# Antibody mutations against UPF0122 protein Apau_0771

The target was UPF0122 protein Apau_0771, from Synergistaceae.

Target sequence: MEPEKRLEERLRMGRLYDRYGALLTPKQREACDLVLLQDWSLAEAASALGVTRQGIHDLIQRSREHLEEAEAALGFLKERQKLHRALADLVGRHREELPEPFVRELFVLIEPEEGDSADV

Starting antibody Fv, numbered sequentially along each chain: VH: QVQLVESGPEMRKPGESLKISCKTSGYTFTHFSIAWVRQLPGKGLQWMGIIYPDDGTTRYHPSVQGHVTMSTDSSLTTAYLQWSSLKASDTGIYYCARENKYSFPIIFFESWGQGTLVTVSS VL: DIQLTQSPDSLAVSLGERATINCKSSQSLYRSYLDRNALAWYQHKSGQPPKLLFFWASSRASGVSDRFSGSGSGTDFTLTIDNLQAEDVALYYCQHDNGDVINFGQGTKLEIK

Here is the predicted structure of the unmutated complex.
Amino acid sequence: MEPEKRLEERLRMGRLYDRYGALLTPKQREACDLVLLQDWSLAEAASALGVTRQGIHDLIQRSREHLEEAEAALGFLKERQKLHRALADLVGRHREELPEPFVRELFVLIEPEEGDSADV
Amino acid sequence: QVQLVESGPEMRKPGESLKISCKTSGYTFTHFSIAWVRQLPGKGLQWMGIIYPDDGTTRYHPSVQGHVTMSTDSSLTTAYLQWSSLKASDTGIYYCARENKYSFPIIFFESWGQGTLVTVSS
Amino acid sequence: DIQLTQSPDSLAVSLGERATINCKSSQSLYRSYLDRNALAWYQHKSGQPPKLLFFWASSRASGVSDRFSGSGSGTDFTLTIDNLQAEDVALYYCQHDNGDVINFGQGTKLEIK
């Protein structure tokens, strides 16, 4: 997998973890906290948790699957994206009628959260 | 109908000043930013900067920061690009552009001026 | 700052054939809060201003022929021109906006073979 695709997947997993992390097992959360939030290597996380590098990799992979299942069932991230796209389209249809300060205020409402700003 | 009409071709010597213009019509001038994009000989398109007519806020590409000045006159619905001291390397074509109305919150350019040829030579 | 690298720098394609132009960014252009990619394509013919072809990577601008298509996501984007016509001879550019700096790719020259 190319480095940029690994980064994109990691950023998505971070967003899902922020939303649904409470649905993970305690061991899955510990692994995600170290690897996703604190940016530890798999080797460092494995040492800290008393498991192998493959064990950490498996915990992260199972956590990803669980988080993606939660999003598939609940769809919060997807529905927020749909709302933001609908708002952007509405702005576009009326854009020439809208003063610049109003448009800037609308951007603040949809502006990415701190964790999401890395996608820009 | 949105239109951007630029001032005519200019010939200058190094060290001389120059101010070129972009007259807009067909929309409310203060509702959109105006960008300047240039093409130097043998080079591709280069964004130079953007100006917001409602408050005069500007952002410059680092490569032209301090070398050019952007301004507007809302009563004339006109944007300006100005050099206090031209260099031979400023020879090129200069376009003004307005963002696409559907690009919010990102800037993509749909309406363009016809381009102003600026020639700087001894 | 985000760099855009187009490939190839130039290409020659026979009339009626397909032309493919690639744009690769040094960082992802994906905007998760919109589920869109912040990339535009432009056509620049000699003696004319640039013409917007696509915005949001794949949204067709007004007046752009169905023979053109934009695709891709993240860091890899493609402009495709089917059934190439003589009028398609031009320079083609990708462009991003990262909220601070706007940059164009170096351009791709398309010619008839």
């Amino acid at each position: 997998m190319e480095p940029e695709k690994r980064l994109e997947e990691r950023l998505r997993m971070g967003r899902l973890y922020d939303r649904y992390g409470a649905l993970l097992t305690p061991k899955q959360r510990e692994a995600c906290d170290l690897v996703l939030l604190q940016d530890w290597s798999l080797a460092e996380a494995a040492s800290a948790l008393g498991v192998t590098r493959q064990g950490i990799h498996d915990l992260i992979q199972r956590s990803r699957e669980h988080l993606e299942e939660a999003e598939a069932a609940l769809g919060f991230l997807k529905e927020r994206q749909k709302l933001h796209r609908a708002l952007a389209d509405l702005v576009g249809r009326h854009r020439e009628e809208l003063p610049e300060p109003f448009v800037r205020e609308l951007f603040v409402l949809i502006e990415p959260e701190e964790g999401d700003s890395a996608d820009v | 109908q949105v239109q951007l009409v630029e001032s005519g071709p200019e010939m200058r010597k190094p060290g001389e000043s120059l101010k070129i213009s972009c007259k807009t019509s067909g929309y409310t001038f203060t509702h959109f930013s105006i960008a300047w994009v240039r093409q130097l000989p043998g080079k591709g398109l280069q964004w130079m900067g953007i100006i917001y007519p409602d408050d005069g806020t500007t952002r410059y590409h680092p490569s032209v920061q301090g070398h050019v000045t952007m301004s507007t006159d809302s009563s004339l619905t006109t944007a300006y690009l100005q050099w206090s001291s031209l260099k031979a390397s400023d020879t090129g074509i200069y376009y003004c552009a307005r963002e696409n109305k559907y690009s919010f919150p990102i800037i993509f350019f749909e309406s363009w001026g016809q381009g102003t040829l600026v020639t700087v030579s001894s | 700052d985000i760099q855009l690298t187009q490939s190839p720098d130039s290409l020659a394609v026979s009339l009626g054939e397909r032309a493919t132009i690639n744009c690769k960014s040094s960082q992802s252009l994906y905007r998760s809060y919109l589920d869109r990619n912040a990339l535009a394509w432009y056509q620049h013919k000699s003696g004319q201003p640039p013409k917007l072809l696509f915005f949001w990577a794949s949204s067709r601008a007004s007046g752009v022929s169905d023979r053109f298509s934009g695709s891709g996501s993240g860091t890899d984007f493609t402009l495709t021109i089917d059934n190439l016509q003589a009028e398609d001879v031009a320079l083609y550019y990708c462009q991003h906006d990262n909220g601070d700096v706007i940059n164009f790719g170096q351009g791709t020259k398309l010619e008839i073979k």

Nothing here was measured in an experiment; all structures and effects on binding were computational predictions.

## Round 1: heavy-chain H31N+E99R and light-chain Y33P

The way I read the prediction, heavy-chain H31N+E99R with light-chain Y33P was a large loss for binding. The variant could not be placed reliably, so only the old contacts offered clues. Heavy-chain H31 had hydrogen-bonded to target R95, E96 and L98, and heavy-chain E99 had formed a salt bridge with target R95, which arginine would be expected to repel. Light-chain Y33 had made a backbone hydrogen bond to target H84, which a rigid proline could disturb. The starting design remained the incumbent.

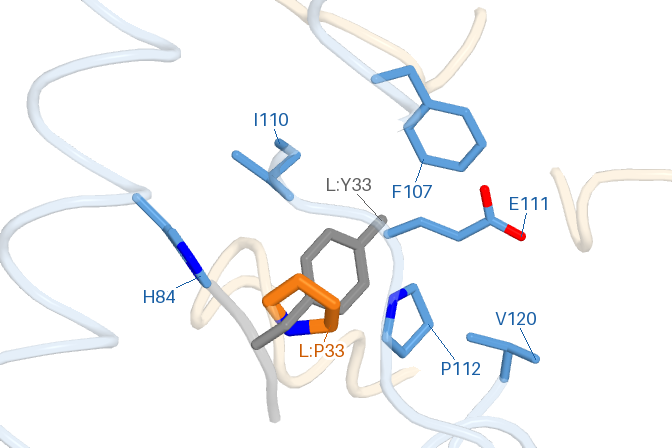
Light-chain Y33P is overlaid on the earlier pose near target H84, F107 and I110, with the old side chain gray, the new one orange and target residues blue. Only one of the repeated predictions is pictured each time, with dashes for its possible hydrogen bonds; the text goes by what most predictions agree on, which may be fewer bonds.

## Round 2: heavy-chain Y102F+F104Y

The predicted outcome of heavy-chain Y102F+F104Y, both in CDR-H3, was a gain in binding. F102 rested against target G92 and R93, just as tyrosine had. Heavy-chain F104 had lain among hydrophobic target residues, including V91, V103, L106 and F107. Y104 instead met target V103, R104 and F107 and hydrogen-bonded to target E100. A ring with a polar tip may have suited this partly charged patch, though neither mutation was tested alone. The variant became the incumbent.

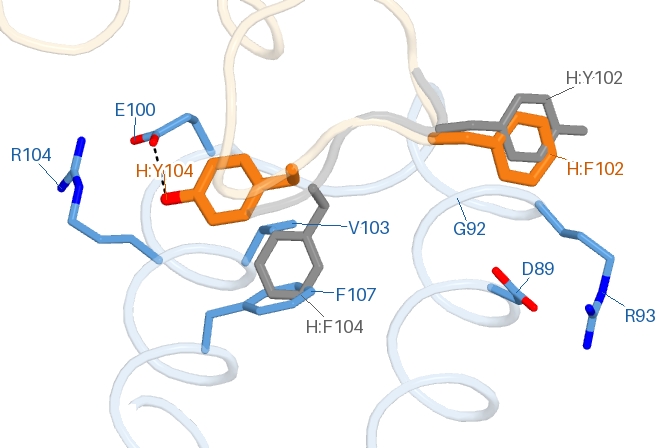
Heavy-chain Y102F+F104Y is shown with target G92, R93, E100, V103, R104 and F107.

## Round 3: heavy-chain F102Y and light-chain R31V+S32Y

For predicted binding, heavy-chain F102Y with light-chain R31V+S32Y was beneficial. Restoring heavy-chain Y102 left its contacts unchanged. In CDR-L1, R31 had only grazed target D119, and valine found no lasting partner. Light-chain Y32 kept serine's contact with target R15 and backbone hydrogen bond to Q81 while also reaching P112, so the larger side chain plausibly helped. All three mutations were carried forward.

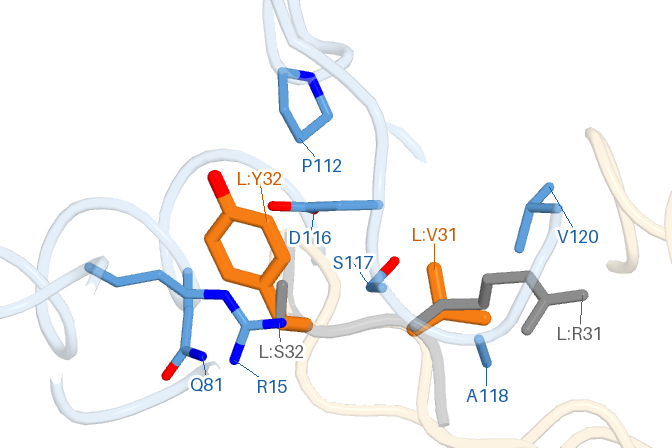
Light-chain R31V+S32Y is shown with target R15, Q81 and P112.

## Round 4: heavy-chain D54G+Y104F and light-chain Y32S

With heavy-chain D54G+Y104F and light-chain Y32S, predicted affinity fell relative to the incumbent. Glycine gave up the contact between heavy-chain D54 and target P101, while heavy-chain F104 touched the same residues as tyrosine. Light-chain S32 gained a hydrogen bond to target D119 but lost R15 and P112. Reduced packing may have been the cost, and the incumbent stayed.

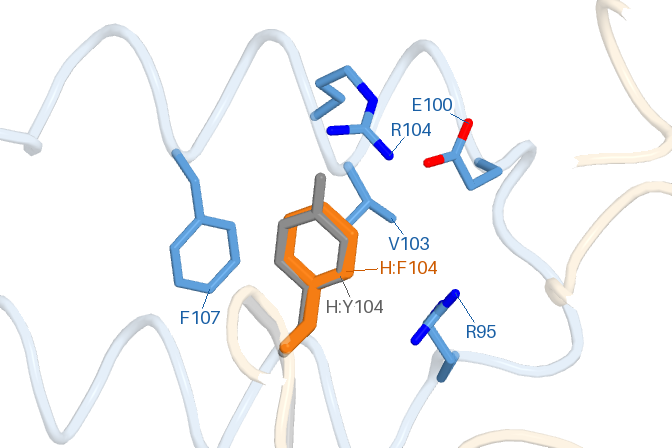
Heavy-chain Y104F is shown with target E100, V103, R104 and F107.

## Round 5: heavy-chain D54Y+Y102D

The heavy-chain D54Y+Y102D variant was predicted to bind worse. Y54 still met target P101, but D102 scarcely reached target G92 and R93. A short carboxylate probably could not replace a flat ring over the exposed surface at a helix glycine. A new salt bridge from heavy-chain D55 to target R104 did not compensate, and the variant was dropped.

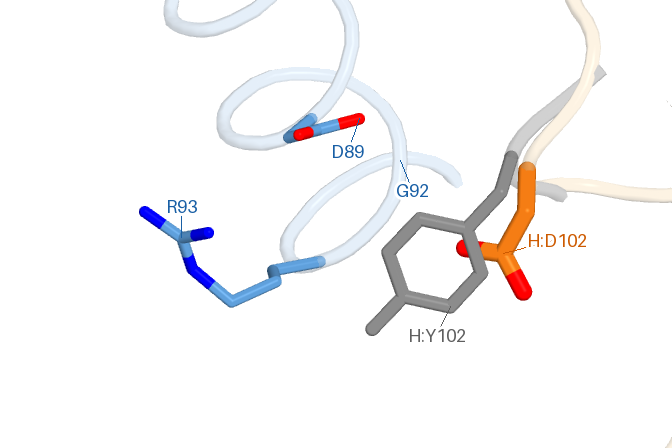
Heavy-chain Y102D is shown with target D89, G92 and R93.

## Round 6: heavy-chain H31K+F32K and light-chain V31L

With heavy-chain H31K+F32K and light-chain V31L, predicted affinity sank far below the incumbent's. No trustworthy pose emerged. Light-chain V31 had held no stable contact, so suspicion fell on CDR-H1, where H31 had followed target residues R95 to P99 and F32 had covered R95 and E96. Flexible lysines would replace those rings with positive charge beside target R95. The incumbent was kept.

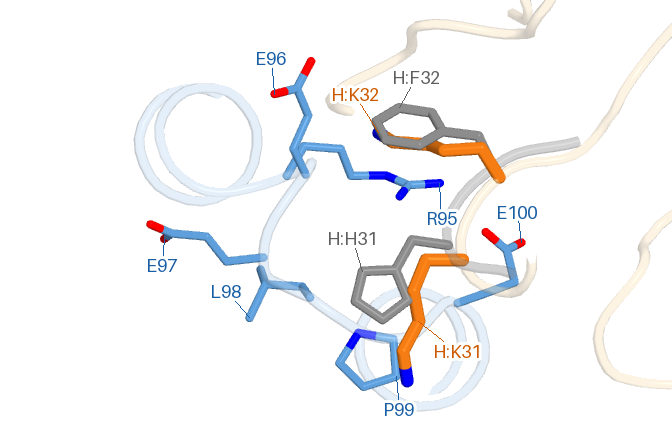
Heavy-chain H31K+F32K is overlaid on the earlier pose beside target R95 through E100.

## Round 7: heavy-chain D54S and light-chain Y33F

As I read the models, heavy-chain D54S with light-chain Y33F was a gain for binding. Heavy-chain S54 exchanged contact with target P101 for a hydrogen bond to E100, an acid that aspartate would tend to repel. Its neighbor D55 paired with target R104. Light-chain F33 kept tyrosine's contacts and added packing against target H84 and F107, perhaps because a ring without a hydroxyl settled more easily there. Either mutation could have mattered, and both entered the incumbent.

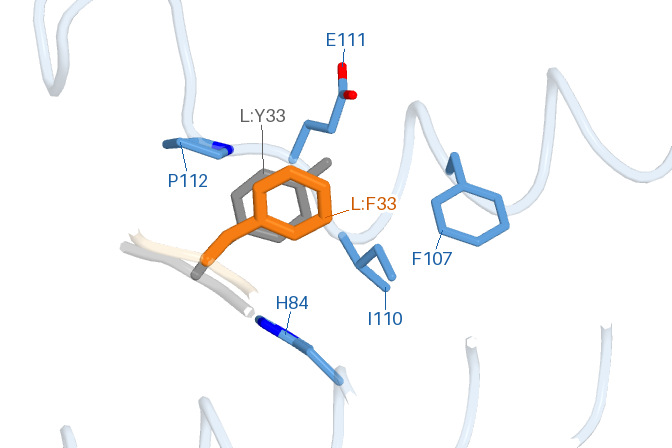
Light-chain Y33F is shown with target H84, F107, I110, E111 and P112.

## Round 8: heavy-chain Y104D and light-chain L29W

The computed outcome of heavy-chain Y104D with light-chain L29W was a loss of binding. Neither side chain at light-chain 29 engaged the target consistently. Heavy-chain D104 gained a salt bridge with target R95 but lost contact with target R104. Placing a charge against target V103 and F107 probably cost more than the bridge repaid, and neither mutation was kept.

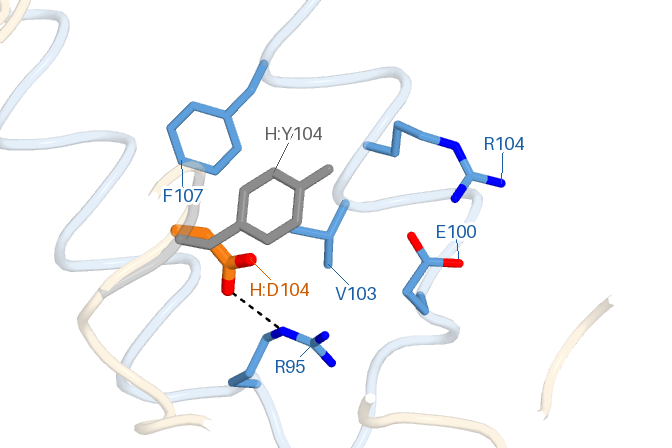
Heavy-chain Y104D is shown with target R95, V103, R104 and F107.

## Round 9: light-chain Y30T+Y32F

For modelled binding, light-chain Y30T+Y32F was harmful. Y30 had hydrogen-bonded to target Q81, whereas the shorter threonine merely brushed target E8. Light-chain F32 retained contact with target R15 and the backbone bond to Q81, but no longer packed against Q81. A looser hold on that glutamine was the likely cause. The incumbent stood.

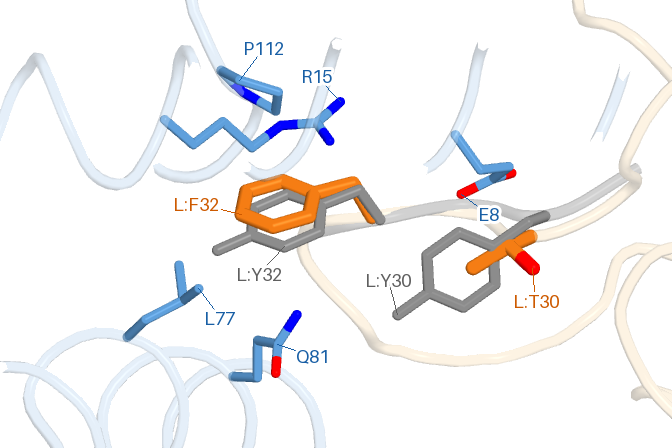
Light-chain Y30T+Y32F is shown with target E8, R15 and Q81.

## Round 10: light-chain Y30T+D35Y

For the light-chain Y30T+D35Y variant, predicted affinity dropped below the incumbent's. T30 again lacked the hydrogen bond to target Q81. Light-chain Y35 still touched Q81 but, being uncharged, forfeited aspartate's salt bridge with target R85. Sharing Y30T with the previous round made that mutation suspect without isolating it. This variant was also set aside.

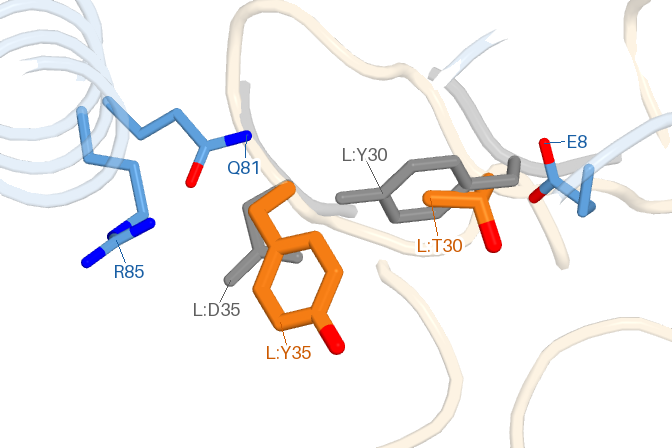
Light-chain Y30T+D35Y is shown with target E8, Q81 and R85.

## Round 11: heavy-chain R98H+Y104S and light-chain F33D

The variant with heavy-chain R98H+Y104S and light-chain F33D bound worse in the prediction. Heavy-chain H98 lost arginine's salt bridge with target E96. Heavy-chain S104 hydrogen-bonded to target R95 but let go of V103 and R104. Light-chain D33 lost target H84, F107 and I110 and put an acid beside E111. Any of these changes could have weakened the interface, and none was retained.

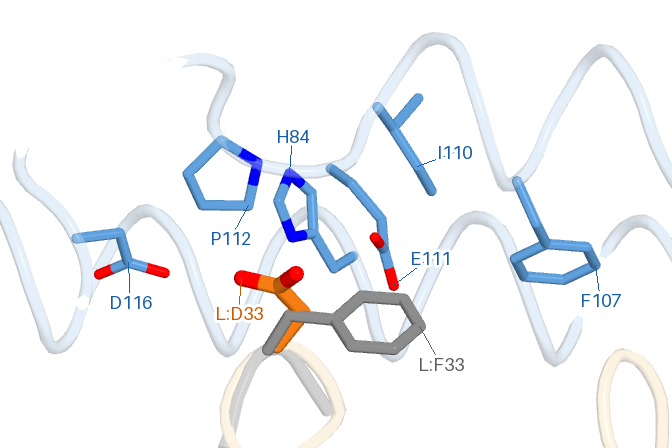
Light-chain F33D is shown with target H84, F107, I110, E111 and P112.

## Round 12: heavy-chain Y104Q and light-chain L34Y

With heavy-chain Y104Q and light-chain L34Y, computed affinity fell below the incumbent's. Heavy-chain Q104 kept target V103 and F107 but lost R104. Light-chain Y34 reached beyond leucine's partners, target H84 and R85, to A88, F107 and E111, hydrogen-bonding to the last. However, it lost the backbone bond to R85, and light-chain F33 lost target F107 and P112. The larger ring may simply have displaced its neighbor. The incumbent was unchanged.

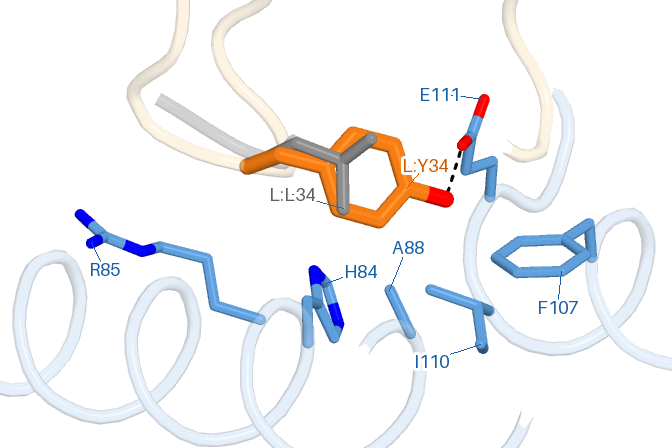
Light-chain L34Y is shown with target H84, R85, A88, F107 and E111.

## Round 13: heavy-chain S54A and light-chain L29F

To my eye, heavy-chain S54A with light-chain L29F was a non-event for predicted binding. Light-chain 29 still had no regular partner. Heavy-chain A54 traded the hydrogen bond to target E100 for contact with P101, while heavy-chain Y104 bonded to E100 instead. The serine hydroxyl therefore seemed dispensable. With no clear gain, the incumbent stayed.

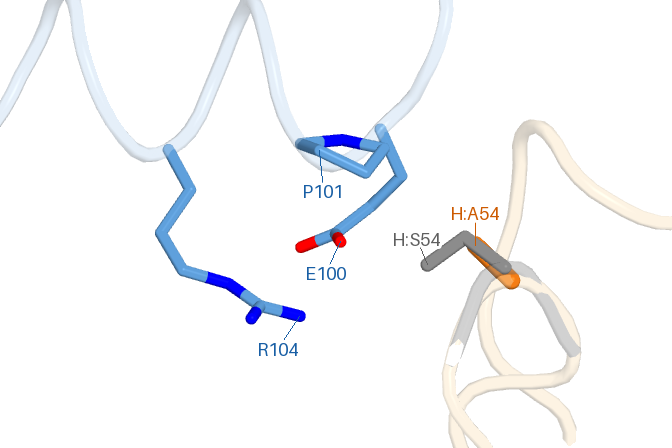
Heavy-chain S54A is shown with target E100, P101 and R104.

## Round 14: heavy-chain F32W+R98Y

The predicted result of heavy-chain F32W+R98Y was a loss of binding. W32 covered target R95 and E96 as phenylalanine had, but Y98 lost the salt bridge with E96 and found no replacement. Heavy-chain H31 also slipped away from target E97. As in round 11, removing the arginine's charge was a plausible cause, and the variant was not adopted.

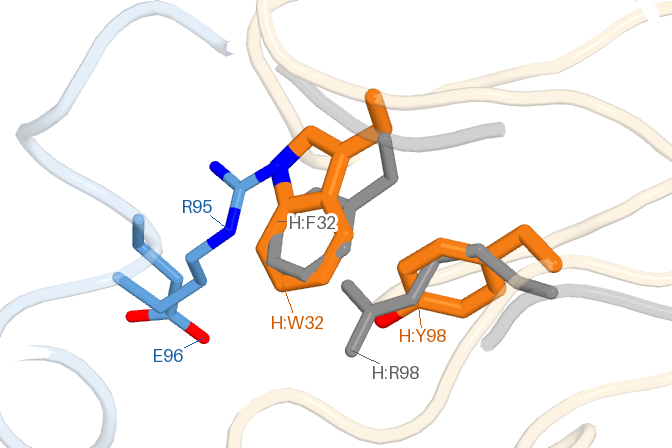
Heavy-chain F32W+R98Y is shown with target R95 and E96.

## The best design

The round 7 variant was best overall, with a confidently modelled interface and predicted binding far better than the starting design's. It carried heavy-chain D54S+F104Y and light-chain R31V+S32Y+Y33F.

Final sequence: VH: QVQLVESGPEMRKPGESLKISCKTSGYTFTHFSIAWVRQLPGKGLQWMGIIYPSDGTTRYHPSVQGHVTMSTDSSLTTAYLQWSSLKASDTGIYYCARENKYSYPIIFFESWGQGTLVTVSS VL: DIQLTQSPDSLAVSLGERATINCKSSQSLYVYFLDRNALAWYQHKSGQPPKLLFFWASSRASGVSDRFSGSGSGTDFTLTIDNLQAEDVALYYCQHDNGDVINFGQGTKLEIK

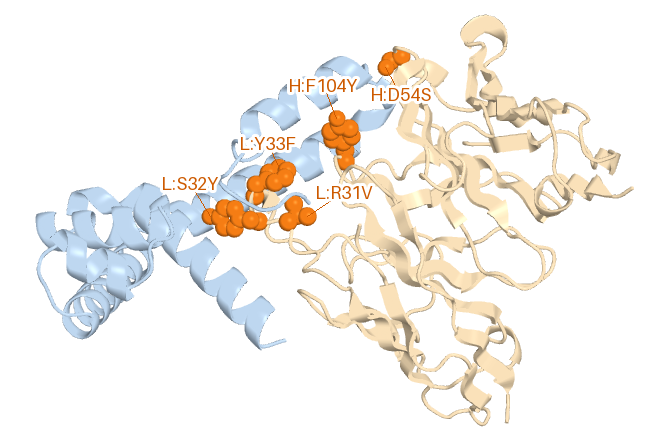
The final complex is shown with the target pale blue, the binder pale orange and side chains that differ from the start as orange spheres.

## What the target wanted from a binder

The predictions favored aromatic packing flanked by matched charges, although mutations always came in groups, so each preference remained an inference.

On the heavy chain, they favored keeping H31 and F32 along target R95 to P99, with R98 and E99 pairing with target E96 and R95. Heavy-chain 102 suited tyrosine or phenylalanine over target G92 and R93, and heavy-chain 104 suited tyrosine against target V103, R104 and F107. Serine or alanine served at heavy-chain 54, near target E100.

On the light chain, they favored Y30 and Y32 around target Q81, F33 against target H84, F107 and I110, and leucine at 34. Light-chain D35 and R36 complemented target R85 and D89. Enlarging light-chain 29 brought no contact.

The predictions argued against replacing interface rings with small or charged side chains, or breaking established salt bridges. The largest predicted losses came in variants that altered heavy-chain H31 and introduced positive charge near target R95.